Changing a nanobody against OmpA

The binder covers a patch of loops and helices on OmpA, an outer membrane protein from Pseudomonadota. This surface mixes aromatic and aliphatic side chains with charged groups and exposed backbone. The binder is a nanobody, with three binding loops (CDR1 to CDR3) on a supporting framework.

Target sequence: MNGAVLVLLAGIVAFLQHPAPDRVVLLPAPDGSVGKVIVSTAGGEKEIAQAYATAAVTPGGGVQSGSAAETEVATRYADVLQARPRRPASYLLYFQNDSDQLTDASQATLEALKQDVASRPVPEILVIGHTDLVGSSDYNDNLSLQRAQVIAGMLQQLGVQPKSLEVTGRGMREPLVPTANGVEEPRNRRVEVSVR

Starting binder: QVQLVQSGGGLVQAGGSLRLSCAASVRIFRINAMGWYRQAPGKQRELVADIRSSGKTSYADSGKGRFTISRDNAKNTVYLQMNRLKPEDTAVYYCHAYPSGLNSRAAWGQGTQVTVSS

This is the structural model for those sequences.
Amino acid sequence: MNGAVLVLLAGIVAFLQHPAPDRVVLLPAPDGSVGKVIVSTAGGEKEIAQAYATAAVTPGGGVQSGSAAETEVATRYADVLQARPRRPASYLLYFQNDSDQLTDASQATLEALKQDVASRPVPEILVIGHTDLVGSSDYNDNLSLQRAQVIAGMLQQLGVQPKSLEVTGRGMREPLVPTANGVEEPRNRRVEVSVR
Amino acid sequence: QVQLVQSGGGLVQAGGSLRLSCAASVRIFRINAMGWYRQAPGKQRELVADIRSSGKTSYADSGKGRFTISRDNAKNTVYLQMNRLKPEDTAVYYCHAYPSGLNSRAAWGQGTQVTVSS
């Protein structure tokens, strides 16, 4: 006999089909943020929006809200929590001035990124190049892609083997620090690596 | 460090032509891109045109069809030919260059005044 056990991460919904009763537990993200979930049945609905809030289906088919202790969640749902997808992580990489080499800080970041990917069962990587607002859109589209391609090559040389590796350039369209046109901004001349 | 020396510019009547020059301290075929910005009083700096090491060019709409960017590798110089000039083209024109590499700082010329009288 199967009940549905739904363990929810912030912004992620995990639905487990197990025998009744059905119960939803809302988990916080690693940064402490919490989404919201509406649990609906023919007999009613409840919104839960706090960390470790619960919604359970009653014998009458309604929905009853509640809460669970963090230690109860960790113990009771250990197998489900171990199977959940890991949260995406984002890494920023910077080149040295007038060089194709990474800064020392970015070399350390690249090593941390390698370890993060190795810790994931099915890693997916998106490499996104960016520029500041100096130059034409066409020039910056190409430069941002070149930056991303160099970082992707470094990941491959380090033996990083993701399930997928996407490489793209955003040119000057997504500045980290807003500036006027034609203004140099080193914080915008970066590569973002998203690991999930 | 790339150094850029501008020449050309000056006063011209509307409908006239000017050619701006920008000479680089390094061989320009090794520079990722070179081009021109302009800034009128009280306005934001805007890109006018650029030329990449591949020879590909880009133009802002304000000068498209009237302005031509070109290069002479032997002279290490980039030119901006400006035809059918209008009073709204009046600005200080700045040559710029992006040296080779993934994080090279842009180099800028000293600026050249272009004044188009009505």

All structures and outcomes here are predictions from computed models, not measurements. Numbering runs sequentially along each chain and follows no antibody scheme. Each round changes the best design so far and is compared with it; only improvements carry forward.

Round 1. The binder's CDR2 takes two changes, D to S at position 50 and R to K at position 52. Both original residues hydrogen-bond to target S136, and R52 also rests against target Y139. How does the pair affect recognition? Result: Predicted recognition suffers greatly. K52 still meets Y139, but both bonds to S136 disappear, and binder W108 leaves target V134. The lost bonds may explain the drop, though neither change can be blamed alone.

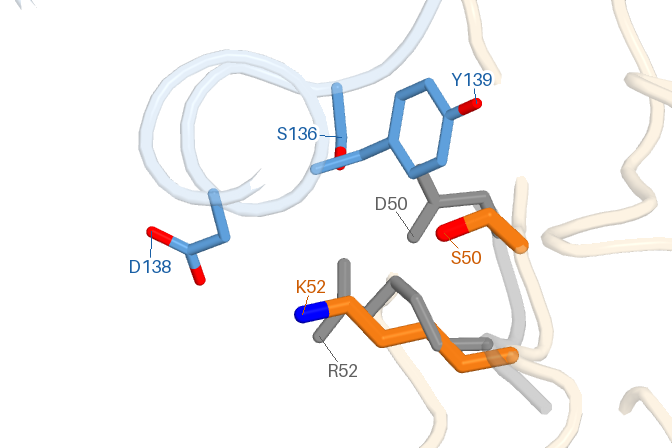
D to S at position 50 and R to K at position 52 near target S136, D138 and Y139, with old side chains gray, new ones orange and target residues blue. In every panel, a dashed line is a polar contact in that particular model; the text follows the consensus of the predictions, so the two can differ.

Round 2. The change is D to T at position 50, where the binder's aspartate hydrogen-bonds to target S136. Is it true that binding would be unaffected? Result: No, predicted binding drops. T50 only grazes S136. Threonine's short, neutral side chain probably cannot replace the carboxylate as a partner for the serine hydroxyl.

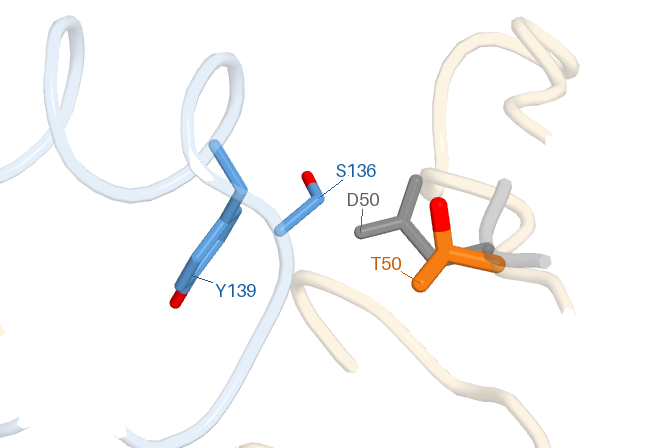
D to T at position 50, with target S136 and Y139.

Round 3. In CDR3, the change is Y to H at position 98. The tyrosine lies against target V134, G135 and Y139 and hydrogen-bonds to the backbone of the first two. Is binding better afterward, or not? Result: Better, the model predicts, and H98 carries forward. Histidine keeps the V134 bond and the packing on V134 and Y139, but leaves G135. A smaller ring may fit more comfortably, although the contacts alone do not explain the gain.

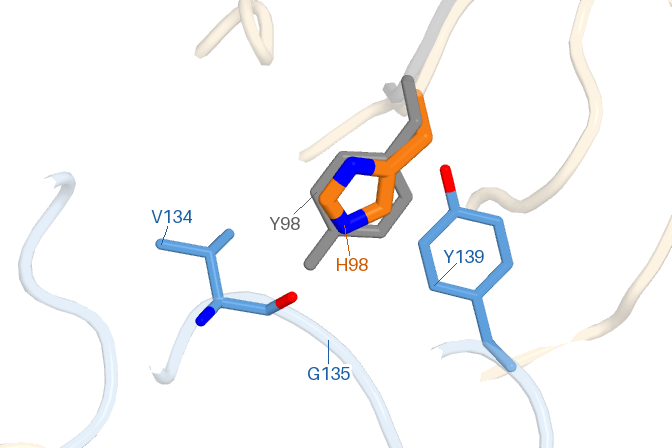
Y to H at position 98, with target V134, G135 and Y139.

Round 4. The changes are A to V at position 33 and R to K at position 105. Binder A33 touches target Y139, while R105 meets target D98 through packing, a salt bridge and a backbone hydrogen bond. Does the pair improve binding? Result: No, it makes predicted binding worse. V33 still touches Y139, but K105 keeps only the backbone bond. Binder R52, H98 and W108 also lose polar contacts with target D138, V134 and E184, respectively, suggesting a wider disturbance.

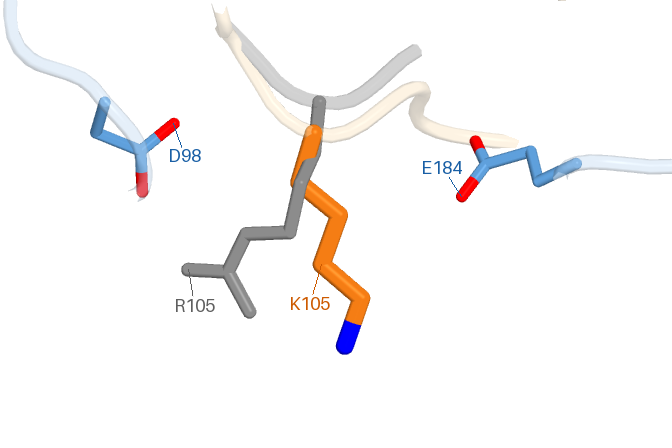
R to K at position 105, with target D98 and E184.

Round 5. Now R to K at position 105 comes alone, replacing the arginine that pairs with target D98. Does it hurt or help? Result: Neither, in the prediction. K105 keeps the backbone bond and leans on target E184, while binder K56 gains a salt bridge to target D138. The bridge to D98 looks dispensable, which points to V33, alone or in combination, as the trouble in round 4.

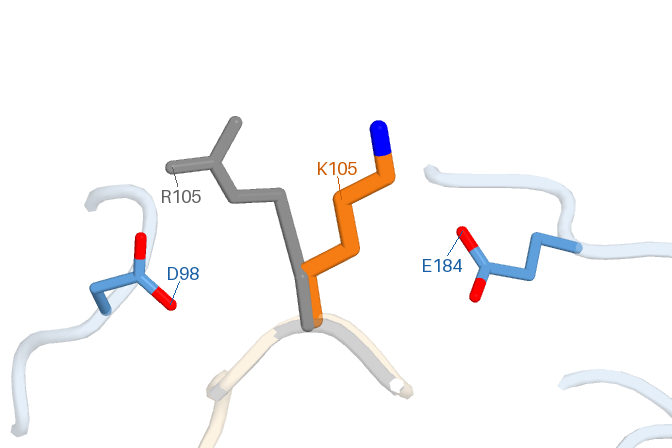
R to K at position 105 on its own, with target D98 and E184.

Round 6. The change is R to G at position 52. In the best design so far, this arginine forms a salt bridge with target D138 and rests on target Y139. How does the substitution alter the interaction? Result: The predicted interaction is essentially unaltered. G52 makes no lasting contact, but binder K56 pairs with D138 and binder D50 settles against target S136. These neighbours may compensate for the missing arginine.

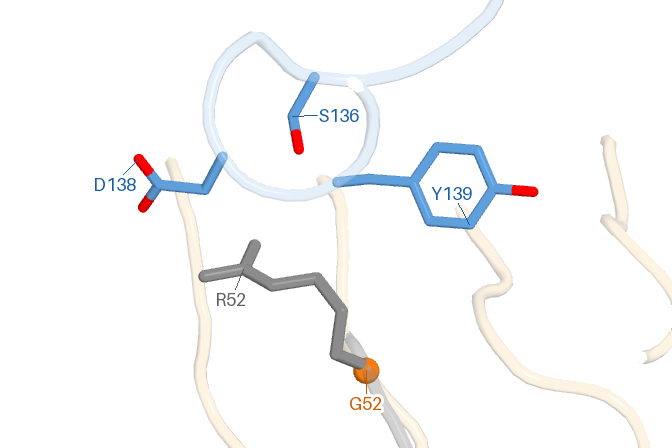
R to G at position 52, with target S136, D138 and Y139.

Round 7. The changes are L to F at position 102 and R to G at position 105. Binder L102 nestles among target F95, D100, Q146, R147 and V150, its backbone bonding to D100 and R147; R105 pairs with target D98. What happens to recognition? Result: Predicted recognition suffers. F102 keeps the same neighbours but loses the D100 bond, and G105 loses hold of D98. New bonds from binder N103 and S104 evidently do not compensate. A bulkier ring or a looser loop could be responsible.

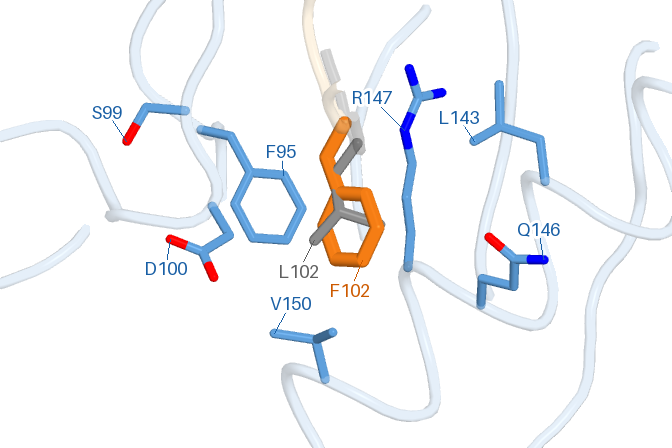
L to F at position 102, with target F95, D100, Q146, R147 and V150.

Round 8. The change is R to L at position 52, replacing the arginine that contacts target D138 and Y139. Is it true that binding would stay the same? Result: No, predicted binding rises, and L52 carries forward. Leucine packs against both residues, while binder K56 and S58 form a salt bridge and a hydrogen bond with D138. Binder H98 and W108 each lose a hydrogen bond. Leucine probably supplies nonpolar packing that glycine cannot, while leaving the charge to its neighbours.

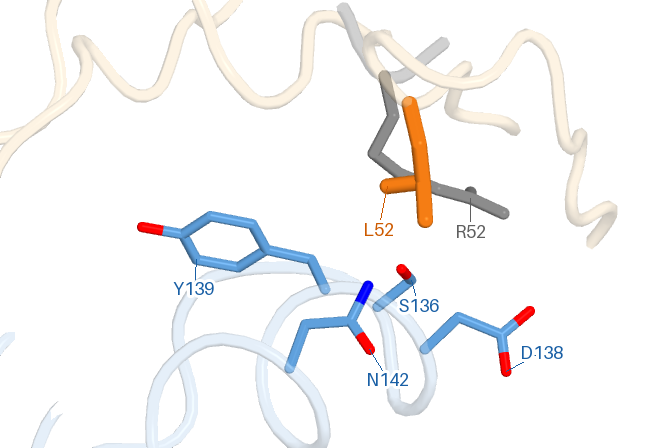
R to L at position 52, with target S136, D138, Y139 and N142.

Round 9. The change is N to G at position 103. The asparagine packs against target F95 and hydrogen-bonds to target R147, R189 and the backbone of F95, Q96 and D98. Is binding better, or not? Result: Not better; the prediction is about the same. G103 bonds backbone to backbone with target D98 and S99, and binder F29 and S104 gain contacts as others fade. Glycine's flexibility may let main-chain bonds stand in for the side-chain network.

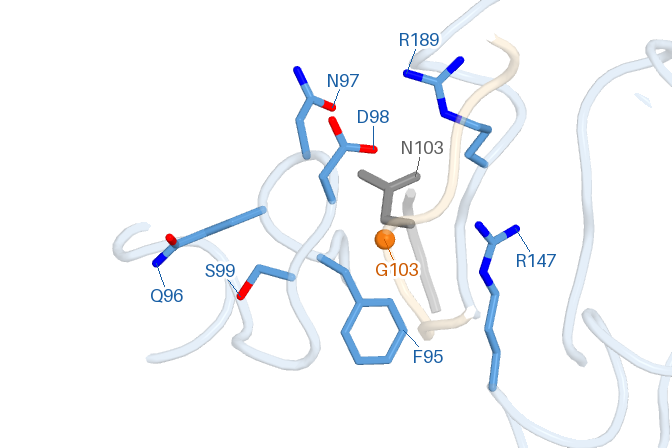
N to G at position 103, with target F95, Q96, D98, S99, R147 and R189.

Round 10. The changes are N to D at position 32 and S to N at position 58. Binder N32 only brushes target Y139, and S58 hydrogen-bonds to target D138. Does the pair improve binding? Result: Yes, predicted binding improves, and both carry forward. D32 packs against Y139, while N58 keeps the D138 bond and adds packing on target S136 and D138. Closer contact at either position could account for the gain.

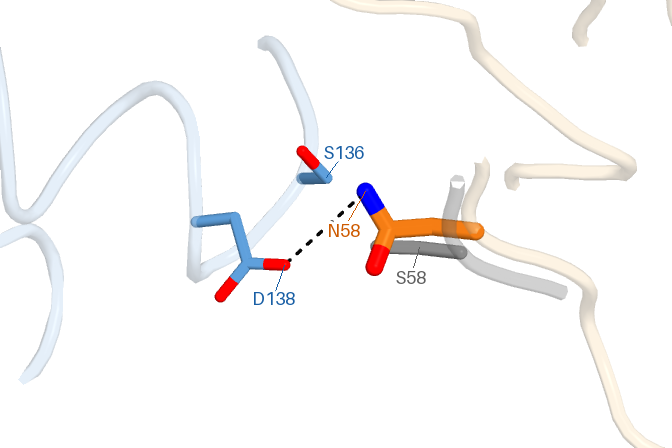
S to N at position 58, with target S136 and D138.

Round 11. The changes are H to R at position 98 and L to F at position 102. Binder H98 packs on target V134 and Y139 and now hydrogen-bonds to Y139; L102 occupies the pocket by target F95. Does the pair hurt or help? Result: It hurts predicted binding badly. R98 gains a salt bridge with target D132 but approaches the like charge of target R147. F102 again loses the bond to target D100, along with packing on target Q146. Repulsion and poor pocket fit may both contribute.

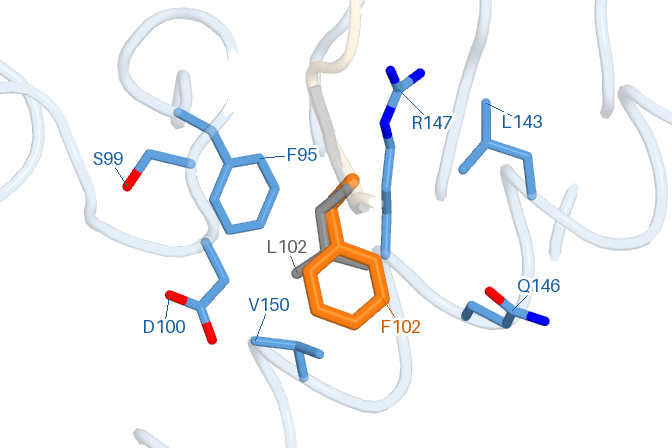
L to F at position 102, with target F95, D100, Q146, R147 and V150.

Round 12. The change is N to G at position 58, where the asparagine touches target S136 and hydrogen-bonds to target D138. How does this alter the interaction? Result: The predicted interaction hardly changes. G58 has no stable contact, so this side chain seems optional. That hints that D32 matters more in round 10, though it is never tested alone.

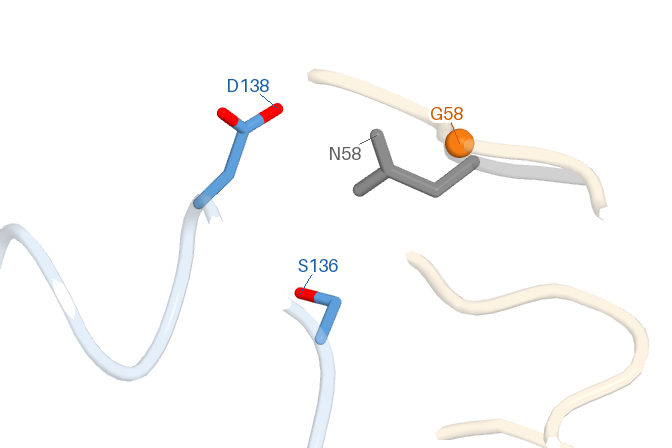
N to G at position 58, with target S136 and D138.

Round 13. The change is R to P at position 105, replacing the arginine that holds target D98 by a salt bridge and a backbone bond. What is the effect on recognition? Result: Predicted recognition looks essentially the same. Proline has neither a charge nor a backbone NH, and it simply rests against D98. Binder N103 also loses its bond to target R147. These polar contacts apparently add little overall.

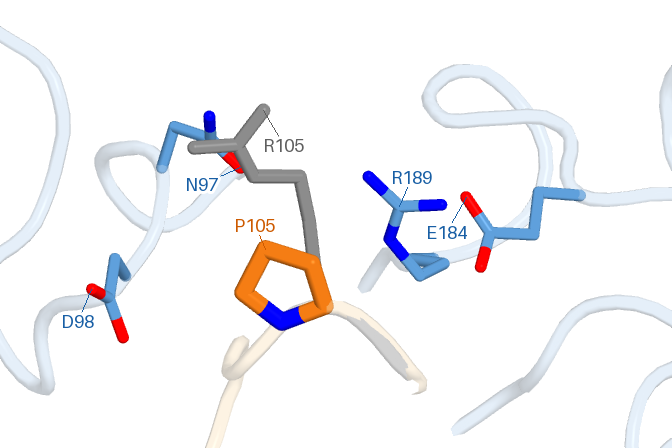
R to P at position 105, with target N97, D98, E184 and R189.

Round 14. The change is D to W at position 50, where the aspartate hydrogen-bonds to target S136. Is it true that binding would be unaffected? Result: No, predicted binding falls sharply. The variant has no reliable modelled placement on the target, so its contacts are unknown. Tryptophan removes the carboxylate, as serine and threonine do, and probably crowds the site too.

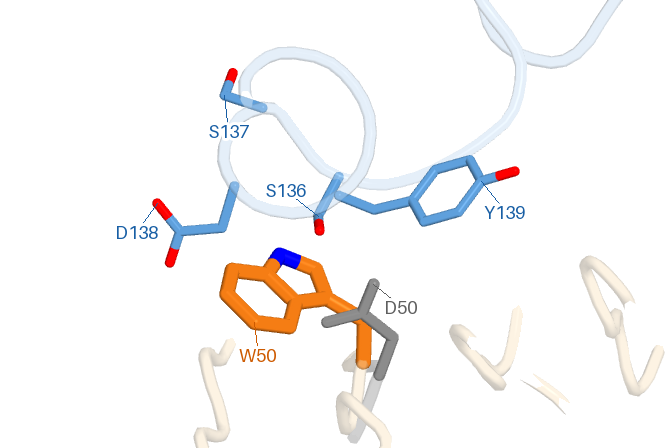
D to W at position 50, laid onto the earlier design's pose, with target S136, S137, D138 and Y139.

Round 15. In CDR1, the change is A to Q at position 33, where the alanine touches target Y139. Is binding better, or not? Result: Not better; predicted binding is roughly unchanged. Q33 keeps that contact. Binder D32 loses its packing and H98 its bond with Y139, while binder Y37 and D50 gain bonds to the target backbone. Larger residues can evidently fit, so valine's branching may be the difficulty in round 4.

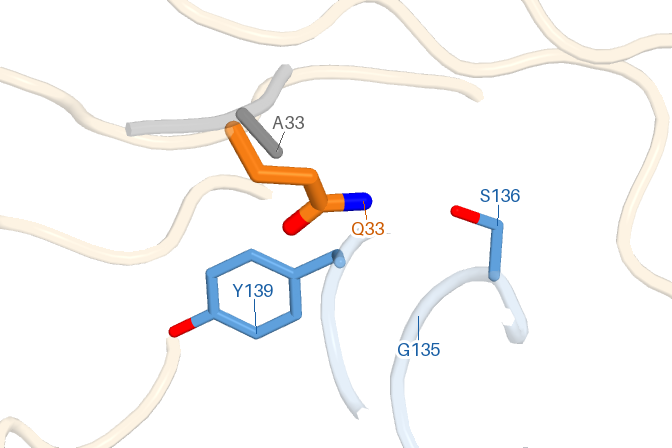
A to Q at position 33, with target G135, S136 and Y139.

Round 16. The changes are L to R at position 102 and S to H at position 104. Binder L102 fills the pocket by target F95 and V150, while S104 scarcely reaches target D98. Does the pair improve binding? Result: No, predicted binding worsens. R102 keeps leucine's contacts and adds a salt bridge to target D100 and a hydrogen bond to target Q146; H104 packs on D98. The contacts do not explain the loss. Burying a charge in a partly nonpolar pocket may be costly, but H104 could also be responsible.

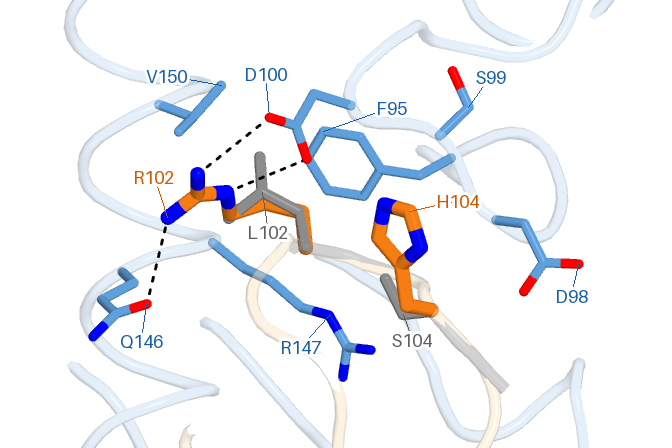
L to R at position 102 and S to H at position 104, with target F95, D98, D100, Q146, R147 and V150.

Round 17. The change is H to N at position 96, where the binder's histidine only skims target G135. Does it hurt or help? Result: Neither, according to the model. N96 makes similarly faint contact with target V134, so the position seems peripheral.

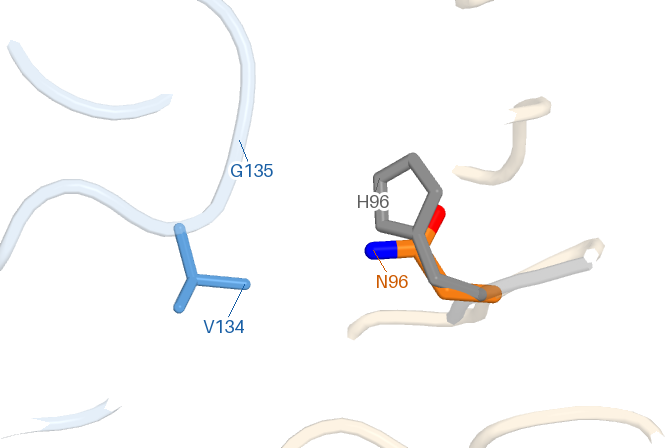
H to N at position 96, with target V134 and G135.

Round 18. The changes are H to Y at position 98 and N to I at position 103. Binder H98 sits against target V134 and Y139, and N103 hydrogen-bonds to the target's F95 to D98 loop, R147 and R189. How does the pair alter the interaction? Result: The predicted interaction is greatly diminished. Y98 bonds to the V134 backbone instead of Y139. I103 merely packs on D98, and binder L102 and R105 each lose a backbone bond. Tyrosine is already the poorer choice in round 3, and branched isoleucine may distort the loop where glycine does not, but their shares are unresolved.

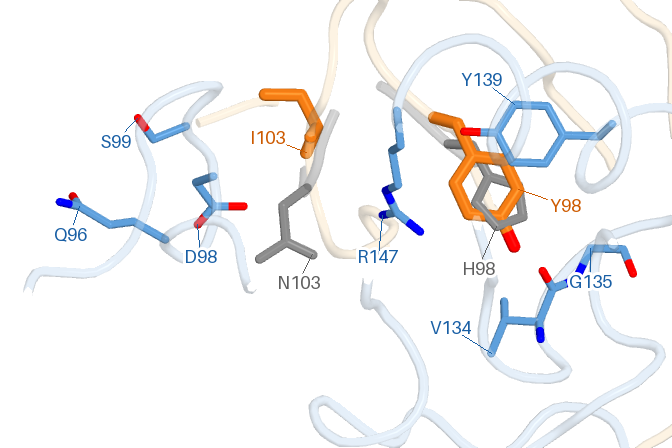
H to Y at position 98 and N to I at position 103, with target Q96, D98, V134, Y139 and R147.

The best design overall comes from round 10. It carries N to D at position 32, R to L at position 52, S to N at position 58 and Y to H at position 98. It is predicted to bind far better than the start, with a confidently modelled interface.

Final binder: QVQLVQSGGGLVQAGGSLRLSCAASVRIFRIDAMGWYRQAPGKQRELVADILSSGKTNYADSGKGRFTISRDNAKNTVYLQMNRLKPEDTAVYYCHAHPSGLNSRAAWGQGTQVTVSS

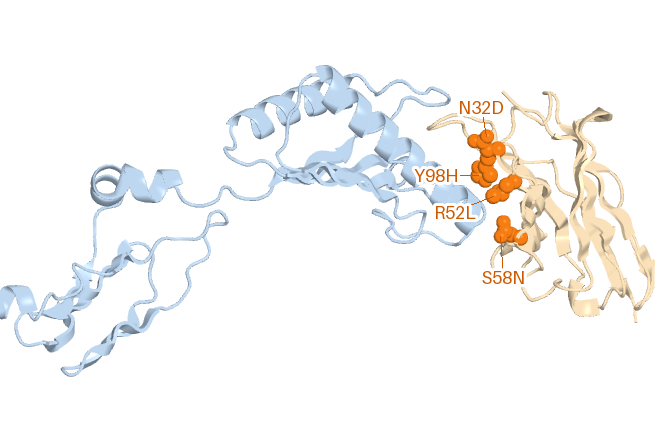
The final complex, with the target pale blue, the binder pale orange and side chains that differ from the start as orange spheres.

What does this target want? Around target V134 to Y139, the predictions favor aspartate at binder position 50 to bond with S136, a compact histidine ring at 98, and nonpolar leucine at 52, with binder K56 balancing target D138. Binder D32 and N58 help as a pair, although 58 tolerates glycine. In the pocket by target F95 and V150, the predictions favor keeping leucine at binder position 102, with asparagine or glycine at 103 to maintain backbone bonds. Binder positions 96 and 105 tolerate some substitution, and 33 accepts glutamine.

The predictions argue most clearly against replacing binder D50. They also counsel caution with valine at 33, arginine or tyrosine at 98, phenylalanine or arginine at 102, and isoleucine at 103, though most of that evidence comes from paired changes. On this surface, a good fit appears to count for more than an extra salt bridge.